# Designing a minibinder against an AraC-type dimerisation domain

The target is the AraC-type arabinose-binding/dimerisation domain-containing protein from Rhodobacterales, possibly just one domain of it. Every structure and binding effect here is a computer prediction, not a measurement.

Target sequence: MFDAQGSENVSHPLRVVPLSQLARAGGLGLGAERSYIAPVLFWIAHGQGRLSVGGQLRGYTGHNAIFLPGNLSHGIEISPRCQGTAIFFAEKSMLPFPPNELHLRMQGVQMQSEMNALIEDLRQESQGTSPDRDLVLYHRAALMLLWLNRQAGRPHVPNVQVSDMLRAIAQPKR

Starting minibinder, 63 residues: MSRERFRAAILRYIEDGETVYLALLMDENGNVFEFEFDEDDFEDIFDDFDVELVAQFDLDDLR

Backbone model:
């Protein structure tokens, strides 16, 4: 009797969604900031926009990879002209997620090509019908997340160095 | 429908031998956000955001 539970039913570990589809669906945006239970990865192949994370506003550009862990409040502005992919991970997946938010800009053609290939492999597998599709998705996603975490740590200009920039944009018009 | 207008300042610096820009944009309500981009993205960003560029800096100017 114990073997009748159907334990072979593999959970779908992720969904792969084009950014253009998200833009058309509505419900995204800066004013709709919310916490999501499940983690999400945005890959911006082309385009630009704004995101709000924990109430803090940031811009994104082409070849940005943005990982938001679950239960992190965020909103993202996606125009219909943006090209790229969102990956929504299953809440209960045992994937090796980065412990914190990542916002990476992939510099150079080689890094960009590697990221594009990782995303395309997930997209193609997600649209297939192989019996082992969910297991392949799981392992490809795990390797991609580990690879992303290895890329983390690119330096940014410290906030104190931007005080003159902040002063300039805040001045009244001449 | 009118486009949202921004005021911007940019900072140019070198990262791993490549020129990178950091832009700070302020919207009409005073909210500020930042972009980091390279030369290839420059025109697209300023085309998509209706931007008044009010200042340019190099990293050495802000040390």
């Amino acid at each position: 009797m114990f073997d009748a539970q159907g334990s072979e039913n593999v959970s779908h570990p992720l969904r792969v969604v084009p950014l253009s589809q998200l833009a058309r669906a509505g419900g995204l945006g800066l004013g709709a900031e919310r916490s999501y239970i499940a983690p999400v990865l945005f890959w911006i192949a082309h385009g630009q926009g704004r995101l709000s994370v924990g109430g803090q506003l940031r811009g994104y550009t082409g070849h940005n990879a943005i990982f938001l862990p679950g239960n992190l409040s965020h909103g993202i502005e996606i125009s219909p002209r943006c090209q790229g992919t969102a990956i929504f991970f299953a809440e209960k997946s045992m994937l090796p997620f980065p412990p914190n938010e990542l916002h990476l800009r992939m510099q150079g053609v080689q890094m960009q090509s590697e990221m594009n290939a990782l995303i395309e492999d997930l997209r193609q597998e997600s649209q297939g019908t192989s019996p082992d599709r969910d297991l392949v998705l799981y392992h490809r996603a795990a390797l991609m997340l580990l690879w992303l975490n290895r890329q983390a740590g690119r330096p940014h200009v410290p906030n104190v160095q931007v005080s003159d920039m902040l002063r300039a944009i805040a001045q009244p018009k001449r | 429908m009118s486009r949202e207008r921004f005021r911007a300042a940019i900072l140019r610096y070198i990262e791993d031998g490549e020129t990178v820009y950091l832009a700070l944009l302020m919207d009409e309500n005073g909210n500020v956000f930042e972009f980091e981009f390279d030369e290839d993205d420059f025109e697209d960003i300023f085309d998509d955001f209706d931007v008044e560029l009010v200042a340019q800096f190099d990293l050495d100017d802000l040390r």

The binder's third strand runs alongside a target strand, with backbone hydrogen bonds from binder Glu34 and Glu36 to target Gly59 and Thr61. Nearby, the binder's helix lies against target Gln48 through Arg50. Binder Ala9, Leu11, Leu24, Met26, Val32 and Phe57 form a nonpolar surface for the target helix carrying Met165, Leu166 and Ile169.

## Variant 1: F6A, F35N, F37K

Three binder phenylalanines change. Phe6 grazes target Arg50, Phe35 rests on target Gly59 and Thr61, and Phe37 also leans on that threonine.

Predicted affinity decreases, and the starting design stays. The variant cannot be placed reliably on the target. Polar side chains may cover the paired strands less well than aromatic rings, though no single substitution can be blamed.

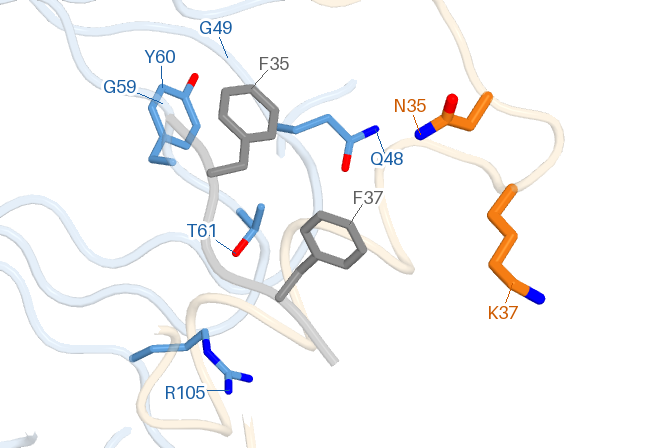
F35N and F37K, overlaid on the earlier pose near target Gly59 and Thr61, with old side chains gray, new ones orange and target residues blue. Dashes in these pictures mark polar contacts in a single prediction; a bond that most other predictions lack is treated as absent in the text.

## Variant 2: E15F, L22M, F33Y, F37D

Binder Glu15 touches target Pro155, and Leu22 touches target Val157. Phe33 sits against target Arg50, Leu57 and Arg58, and Phe37 against target Thr61.

The combination is expected to reduce affinity and is dropped. With no trustworthy pose, the cause is uncertain, but a charge has again replaced the Phe37 ring.

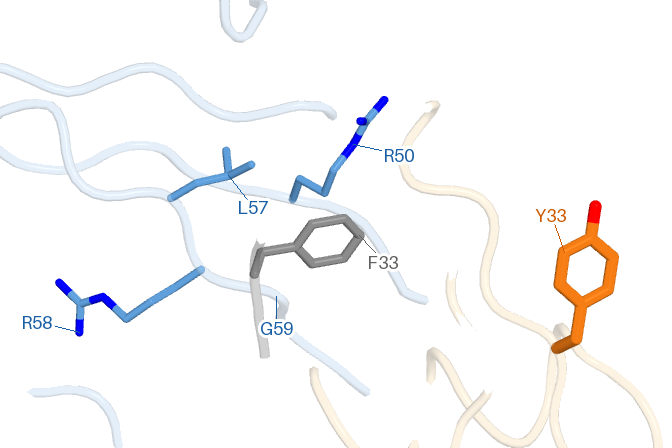
F33Y, overlaid on the earlier pose beside target Arg50, Leu57 and Arg58.

## Variant 3: Y13F, A55K, L62R

Binder Tyr13 lies against target Val157, Ala55 skims target Ala168, and Leu62 meets target Gln161.

Predicted affinity is essentially unchanged, so the starting design remains. Phe13 only brushes target His156, Lys55 still skims Ala168, and Arg62 has no lasting partner. Binder Val54 also loses target Ile169. These contacts may contribute little in this design.

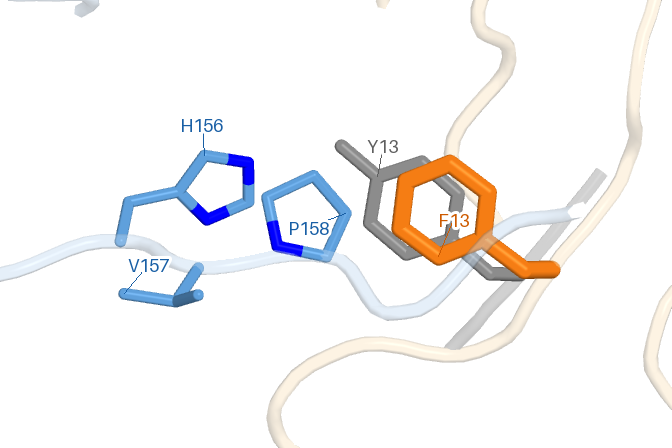
Y13F near target His156, Val157 and Pro158.

## Variant 4: I10V, D16E, F33D, F37T

Binder Ile10 and Asp16 lightly touch target Met165 and Gln107, respectively. Phe33 covers target Arg50, Leu57 and Arg58, while Phe37 covers target Thr61.

This set is expected to reduce affinity and is discarded. No dependable pose emerges. Aspartate might seem a match for two arginines, but it cannot cover leucine and the arginines' hydrocarbon stems as a ring can. Losing Phe37 is another suspect.

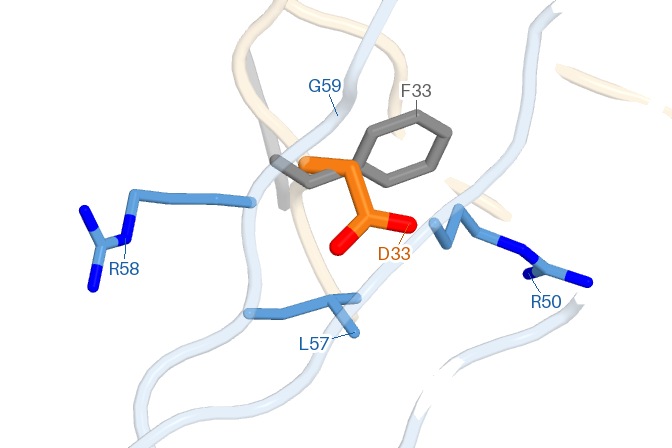
F33D, overlaid on the earlier pose beside target Arg50, Leu57 and Arg58.

## Variant 5: E34D, E36S

Both binder glutamates hydrogen-bond through the backbone, Glu34 to target Gly59 and Glu36 to target Thr61.

Predicted affinity decreases, leaving the starting design in place. The binding mode becomes uncertain. Although backbone bonds need no particular side chain, aspartate and serine together may support this strand less well.

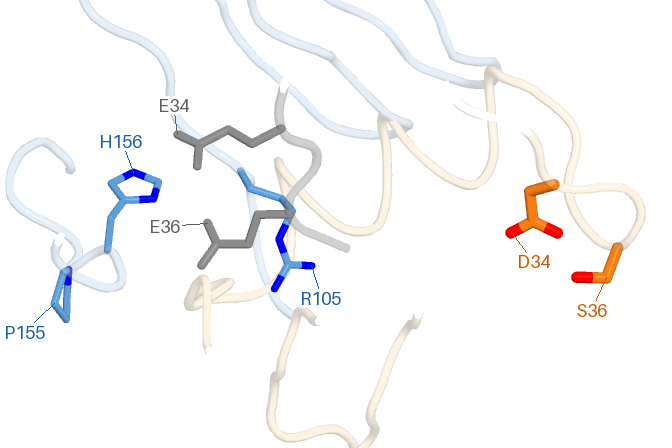
E36S and E34D, overlaid on the earlier pose near target Arg105, Pro155 and His156.

## Variant 6: L24E, M26L, D48S

Binder Leu24 nestles against target Met165 and Leu166, and Met26 against target Ile169 and Ala170. Binder Asp48 hydrogen-bonds to target Gln48 and forms a salt bridge with target Arg81.

These substitutions are expected to reduce affinity and are not kept. The complex has no convincing arrangement. Burying glutamate against a greasy helix is probably costly, and serine cannot replace the salt bridge.

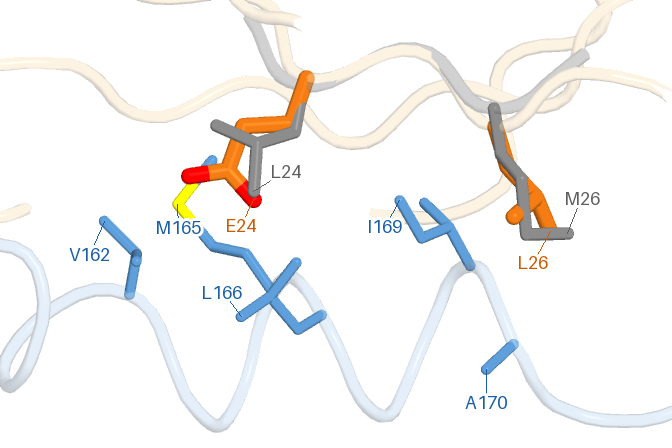
L24E and M26L, overlaid on the earlier pose against target Met165, Leu166, Ile169 and Ala170.

## Variant 7: E15D, E36D, L62F

Binder Glu15 contacts target Pro155, the Glu36 backbone bonds to target Thr61, and Leu62 touches target Gln161.

Predicted affinity holds about level, and the starting design stays. Asp15 forms salt bridges with target Arg105 and Arg154, while Asp36 keeps the backbone bond and also pairs with Arg105. Phe62 finds no stable contact. Exposed salt bridges often gain little over contact with water, which may explain the tie.

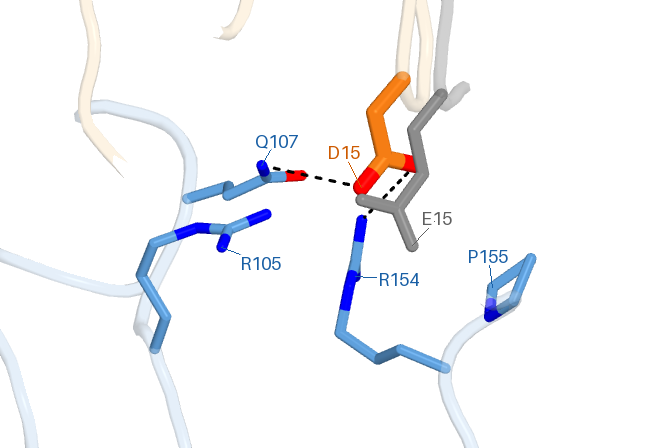
E15D among target Arg105, Gln107, Arg154 and Pro155.

## Variant 8: F33Y, V54M

Binder Phe33 lies on target Arg50, Leu57 and Arg58, and Val54 on target Ala168 and Ile169.

The pair is expected to enhance affinity, making this the best design so far. Tyr33 keeps the ring's contacts and also reaches target Leu30, while Met54 rests on Ile169. Binder Asn31 picks up target Leu57, and Leu22 picks up target Met165, though other contacts with the target helix loosen.

Wider coverage by tyrosine is a plausible reason, but methionine may share the credit. F33Y also appeared in variant 2, where its companions presumably outweighed any benefit.

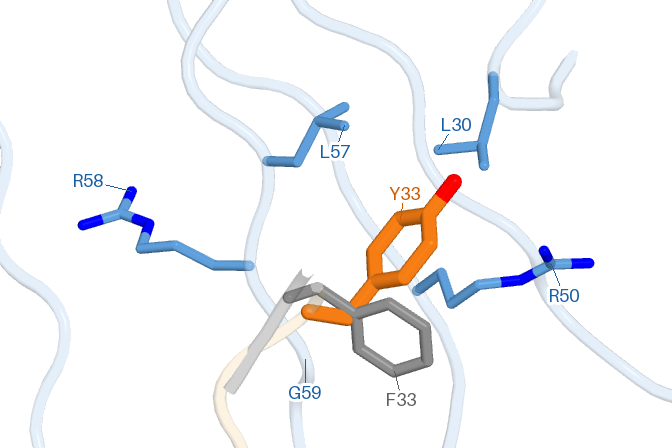
F33Y beside target Leu30, Arg50, Leu57 and Arg58.

## Variant 9: M1D, L11F, Y33F, M54L

Binder Met1 has no regular partner, and Leu11 now touches target Gln161 and Met165. Tyr33 spans target Leu30, Arg50, Leu57 and Arg58, and Met54 meets target Ile169.

Predicted affinity decreases sharply, so variant 8 stands. Phe33 loses target Leu30, binder Asn31 loses target Leu57, and binder Leu59 loses target Gln161. Leu54 keeps Ile169, and Phe11 adds target Val157. Undoing the previous substitutions may hurt, and a ring at position 11 may crowd its neighbours.

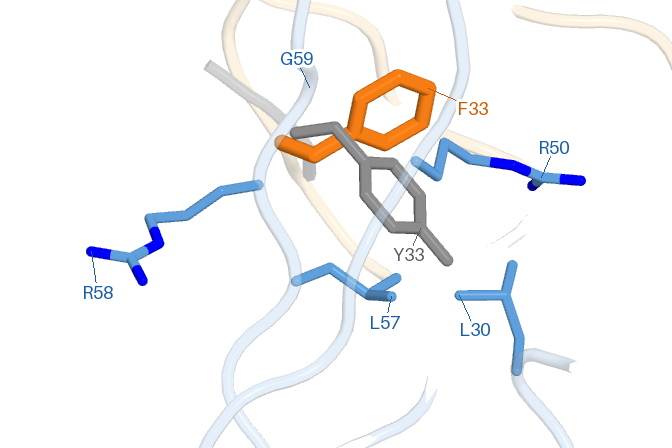
Y33F beside target Leu30, Arg50, Leu57 and Arg58.

## Variant 10: L11A, D38S, D41E

Binder Leu11 contacts target Gln161 and Met165. Asp38 brushes target Arg105 and Gln112, and Asp41 brushes target Thr61 and Gly62.

Predicted affinity increases, and all three substitutions carry forward. Ala11 keeps Met165, Ser38 stays near Arg105, and Glu41 hydrogen-bonds to the backbone of target Gly62. Glutamate's extra carbon probably provides the reach, while alanine may give the target helix room to settle.

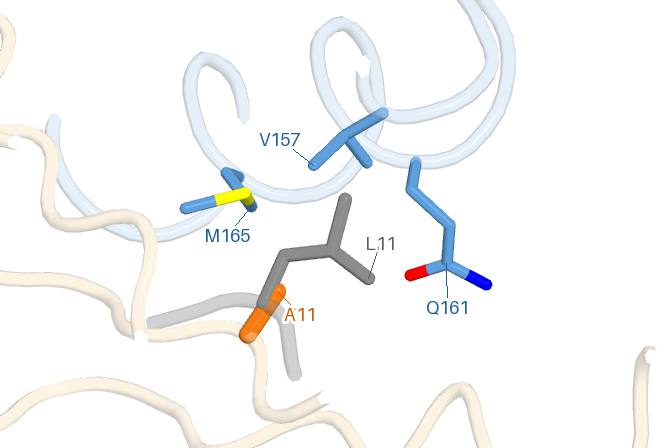
L11A near target Val157, Gln161 and Met165.

## Variant 11: F6H, L59A

Binder Phe6 makes only glancing contact with target Arg50, and binder Leu59 leans on target Gln161.

Together these are expected to enhance affinity, giving a new best design so far. His6 hydrogen-bonds to Arg50, and binder Asp27 gains a salt bridge to the same arginine. Unlike phenylalanine, histidine can accept a hydrogen bond, which may organise this polar cluster.

Ala59 just grazes target Val160, and nearby contacts shift: binder Tyr13 moves from target Val157 to Pro158, and binder Glu15 bonds to target His156.

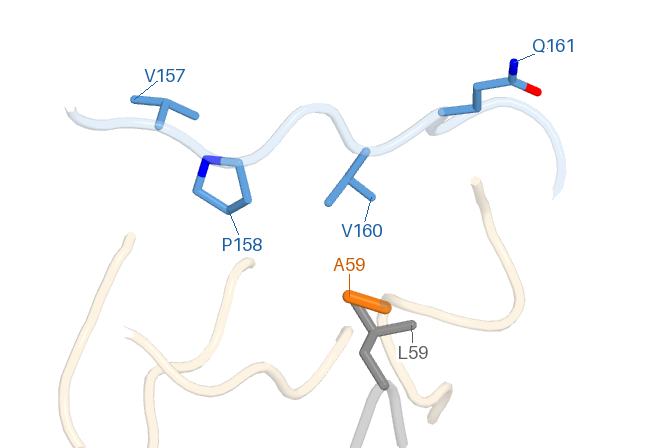
L59A near target Val157, Pro158, Val160 and Gln161.

## Variant 12: V20A, Y21F, F57Y, R63Q

Binder Val20 skims target Arg105 and Gln107, and Tyr21 has no persistent contact. Phe57 sits on target Asp164 and Met165, while Arg63 brushes target Asn159 and Gln161.

Predicted affinity increases, and this becomes the best design so far. Tyr57 retains the packing and hydrogen-bonds to the Asp164 backbone, and Gln63 bonds to the Asn159 backbone. Ala20 and Phe21 hardly engage the target. The new bonds plausibly outweigh the loss of the one between binder Glu15 and target His156.

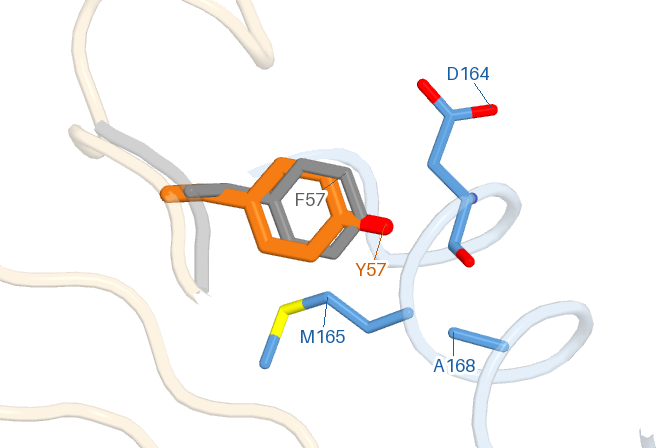
F57Y beside target Asp164, Met165 and Ala168.

## Variant 13: H6F, N29A

Binder His6 hydrogen-bonds to target Arg50, while Asn29 makes no consistent contact.

The substitutions are expected to reduce affinity, so variant 12 stays. Phe6 rests against Arg50 without a hydrogen bond, and the salt bridge from binder Asp27 disappears. Ala29 remains unengaged, making histidine's loss the likelier cause.

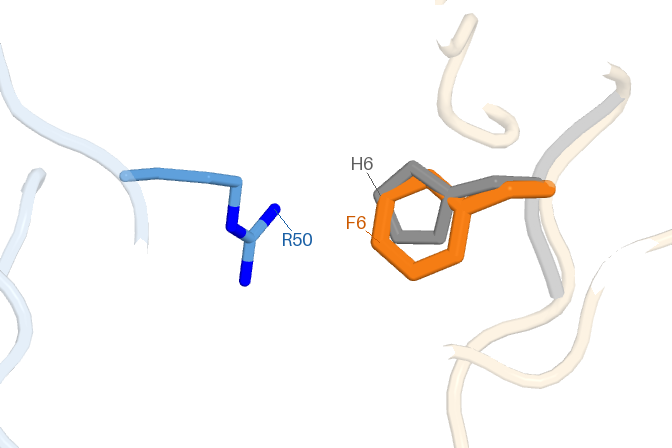
H6F next to target Arg50.

## Variant 14: I10L, D50N

Binder Ile10 only grazes target Met165, and binder Asp50 has no fixed partner.

Predicted affinity decreases steeply, and variant 12 is retained. The new residues are just as peripheral, yet binder Glu4 and His6 both lose their bonds to target Arg50, while a few contacts form elsewhere. Isoleucine favours strands more than leucine does, so the effect may pass through the binder's fold.

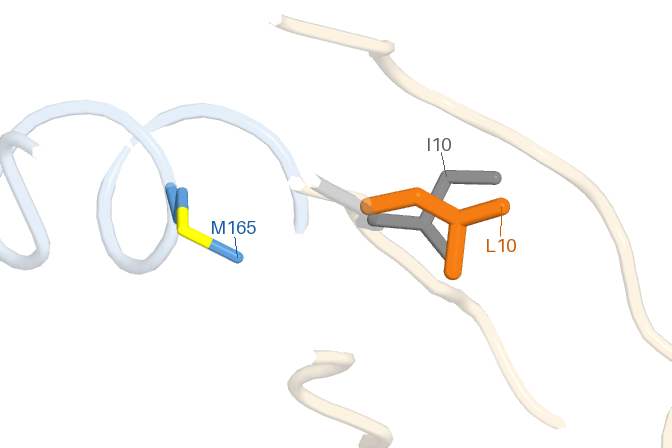
I10L near target Met165.

## Variant 15: H6F, E34K

Binder His6 bonds to target Arg50, and Glu34 pairs backbone to backbone with target Gly59.

This pairing is expected to reduce affinity and is set aside. Lys34 preserves the backbone bond, though binder Phe35 loses target Tyr60. As in variant 13, Phe6 merely lies against Arg50 and the Asp27 salt bridge goes, strengthening the case for histidine.

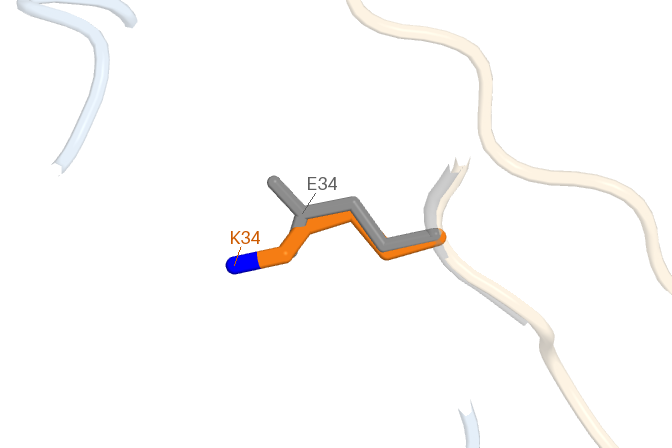
The binder's E34K substitution, with no target residue close enough to draw.

## Variant 16: A9F, D48G

Binder Ala9 sits against target Met165. Binder Asp48 hydrogen-bonds to target Gln48 and pairs with target Arg81.

A large drop in affinity is predicted, and variant 12 remains. No credible pose is found. Phenylalanine may not fit alanine's space, while glycine removes the polar contacts and tends to destabilise helices.

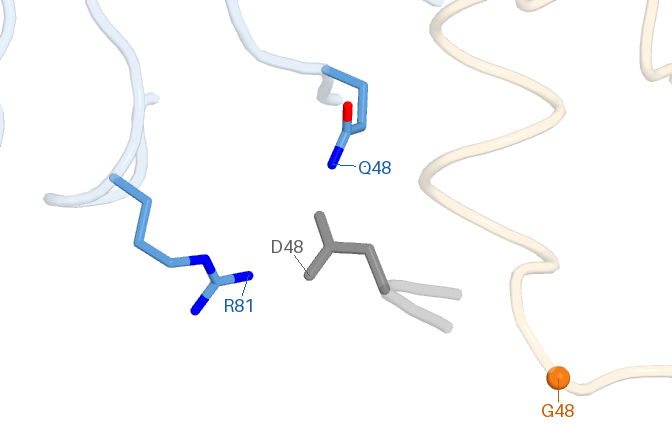
D48G, overlaid on the earlier pose near target Gln48 and Arg81.

## Variant 17: I10L, I14E

Binder Ile10 lightly touches target Met165, and Ile14 has no sustained target contact.

These substitutions are expected to reduce affinity greatly and are rejected. Leu10 and Glu14 engage the target no more than before. Binder Phe37 loses target Thr61, while binder Glu36 gains contacts with target Arg105 and His156. This hardly explains so large a drop, but I10L recurs from variant 14, again suggesting a disturbed strand.

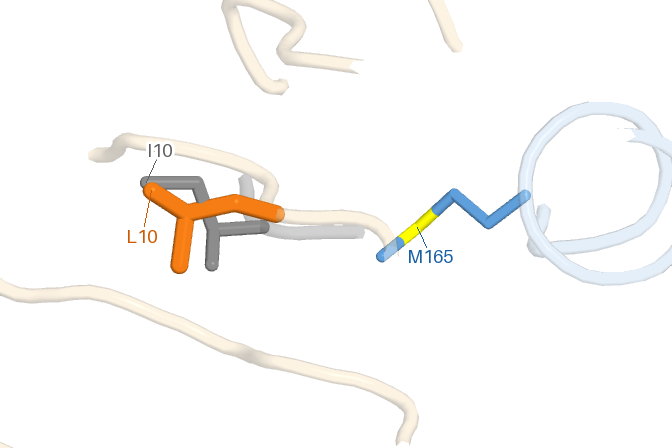
I10L close to target Met165.

## What this target wants from a binder

Variant 12 is the best design overall, with predicted affinity far above the start and a confidently modelled interface. It combines the substitutions from variants 8, 10, 11 and 12.

Final sequence: MSRERHRAAIARYIEDGETAFLALLMDENGNVYEFEFSEDEFEDIFDDFDVELMAQYDADDLQ

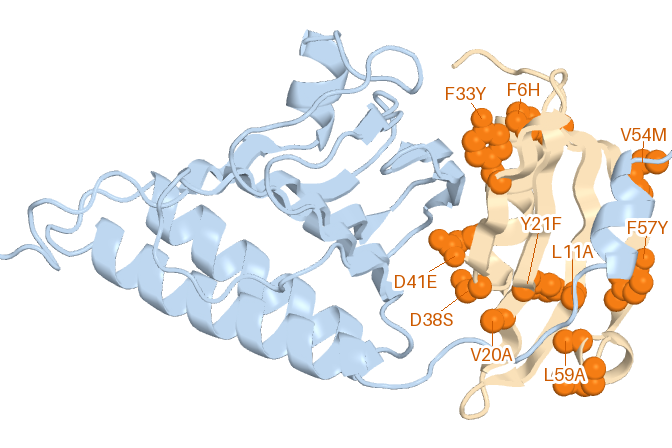
The final complex, with the target pale blue, the binder pale orange and side chains that differ from the start as orange spheres.

The predictions favour a binder strand paired with target Gly59 and Thr61 through positions 34 and 36, flanked by aromatic Tyr33, Phe35 and Phe37. Against target Met165, Leu166 and Ile169, they favour nonpolar side chains: small at binder positions 9 and 11, larger at 24, 26, 32 and 54.

Polar partners complete the modelled interface. Binder Glu4, His6 and Asp27 surround target Arg50, and binder Asp48 engages target Gln48 and Arg81. Binder Glu41, Tyr57 and Gln63 reach the target's backbone.

The predictions argue against polar replacements for the aromatic rings, charge at binder position 24, bulk at 9 or 11, and giving up His6, Asp48 or the inconspicuous Ile10. Extra salt bridges near target Arg105 bring no evident gain. Because substitutions always came in groups, each preference is an inference, firmest where a pattern recurs.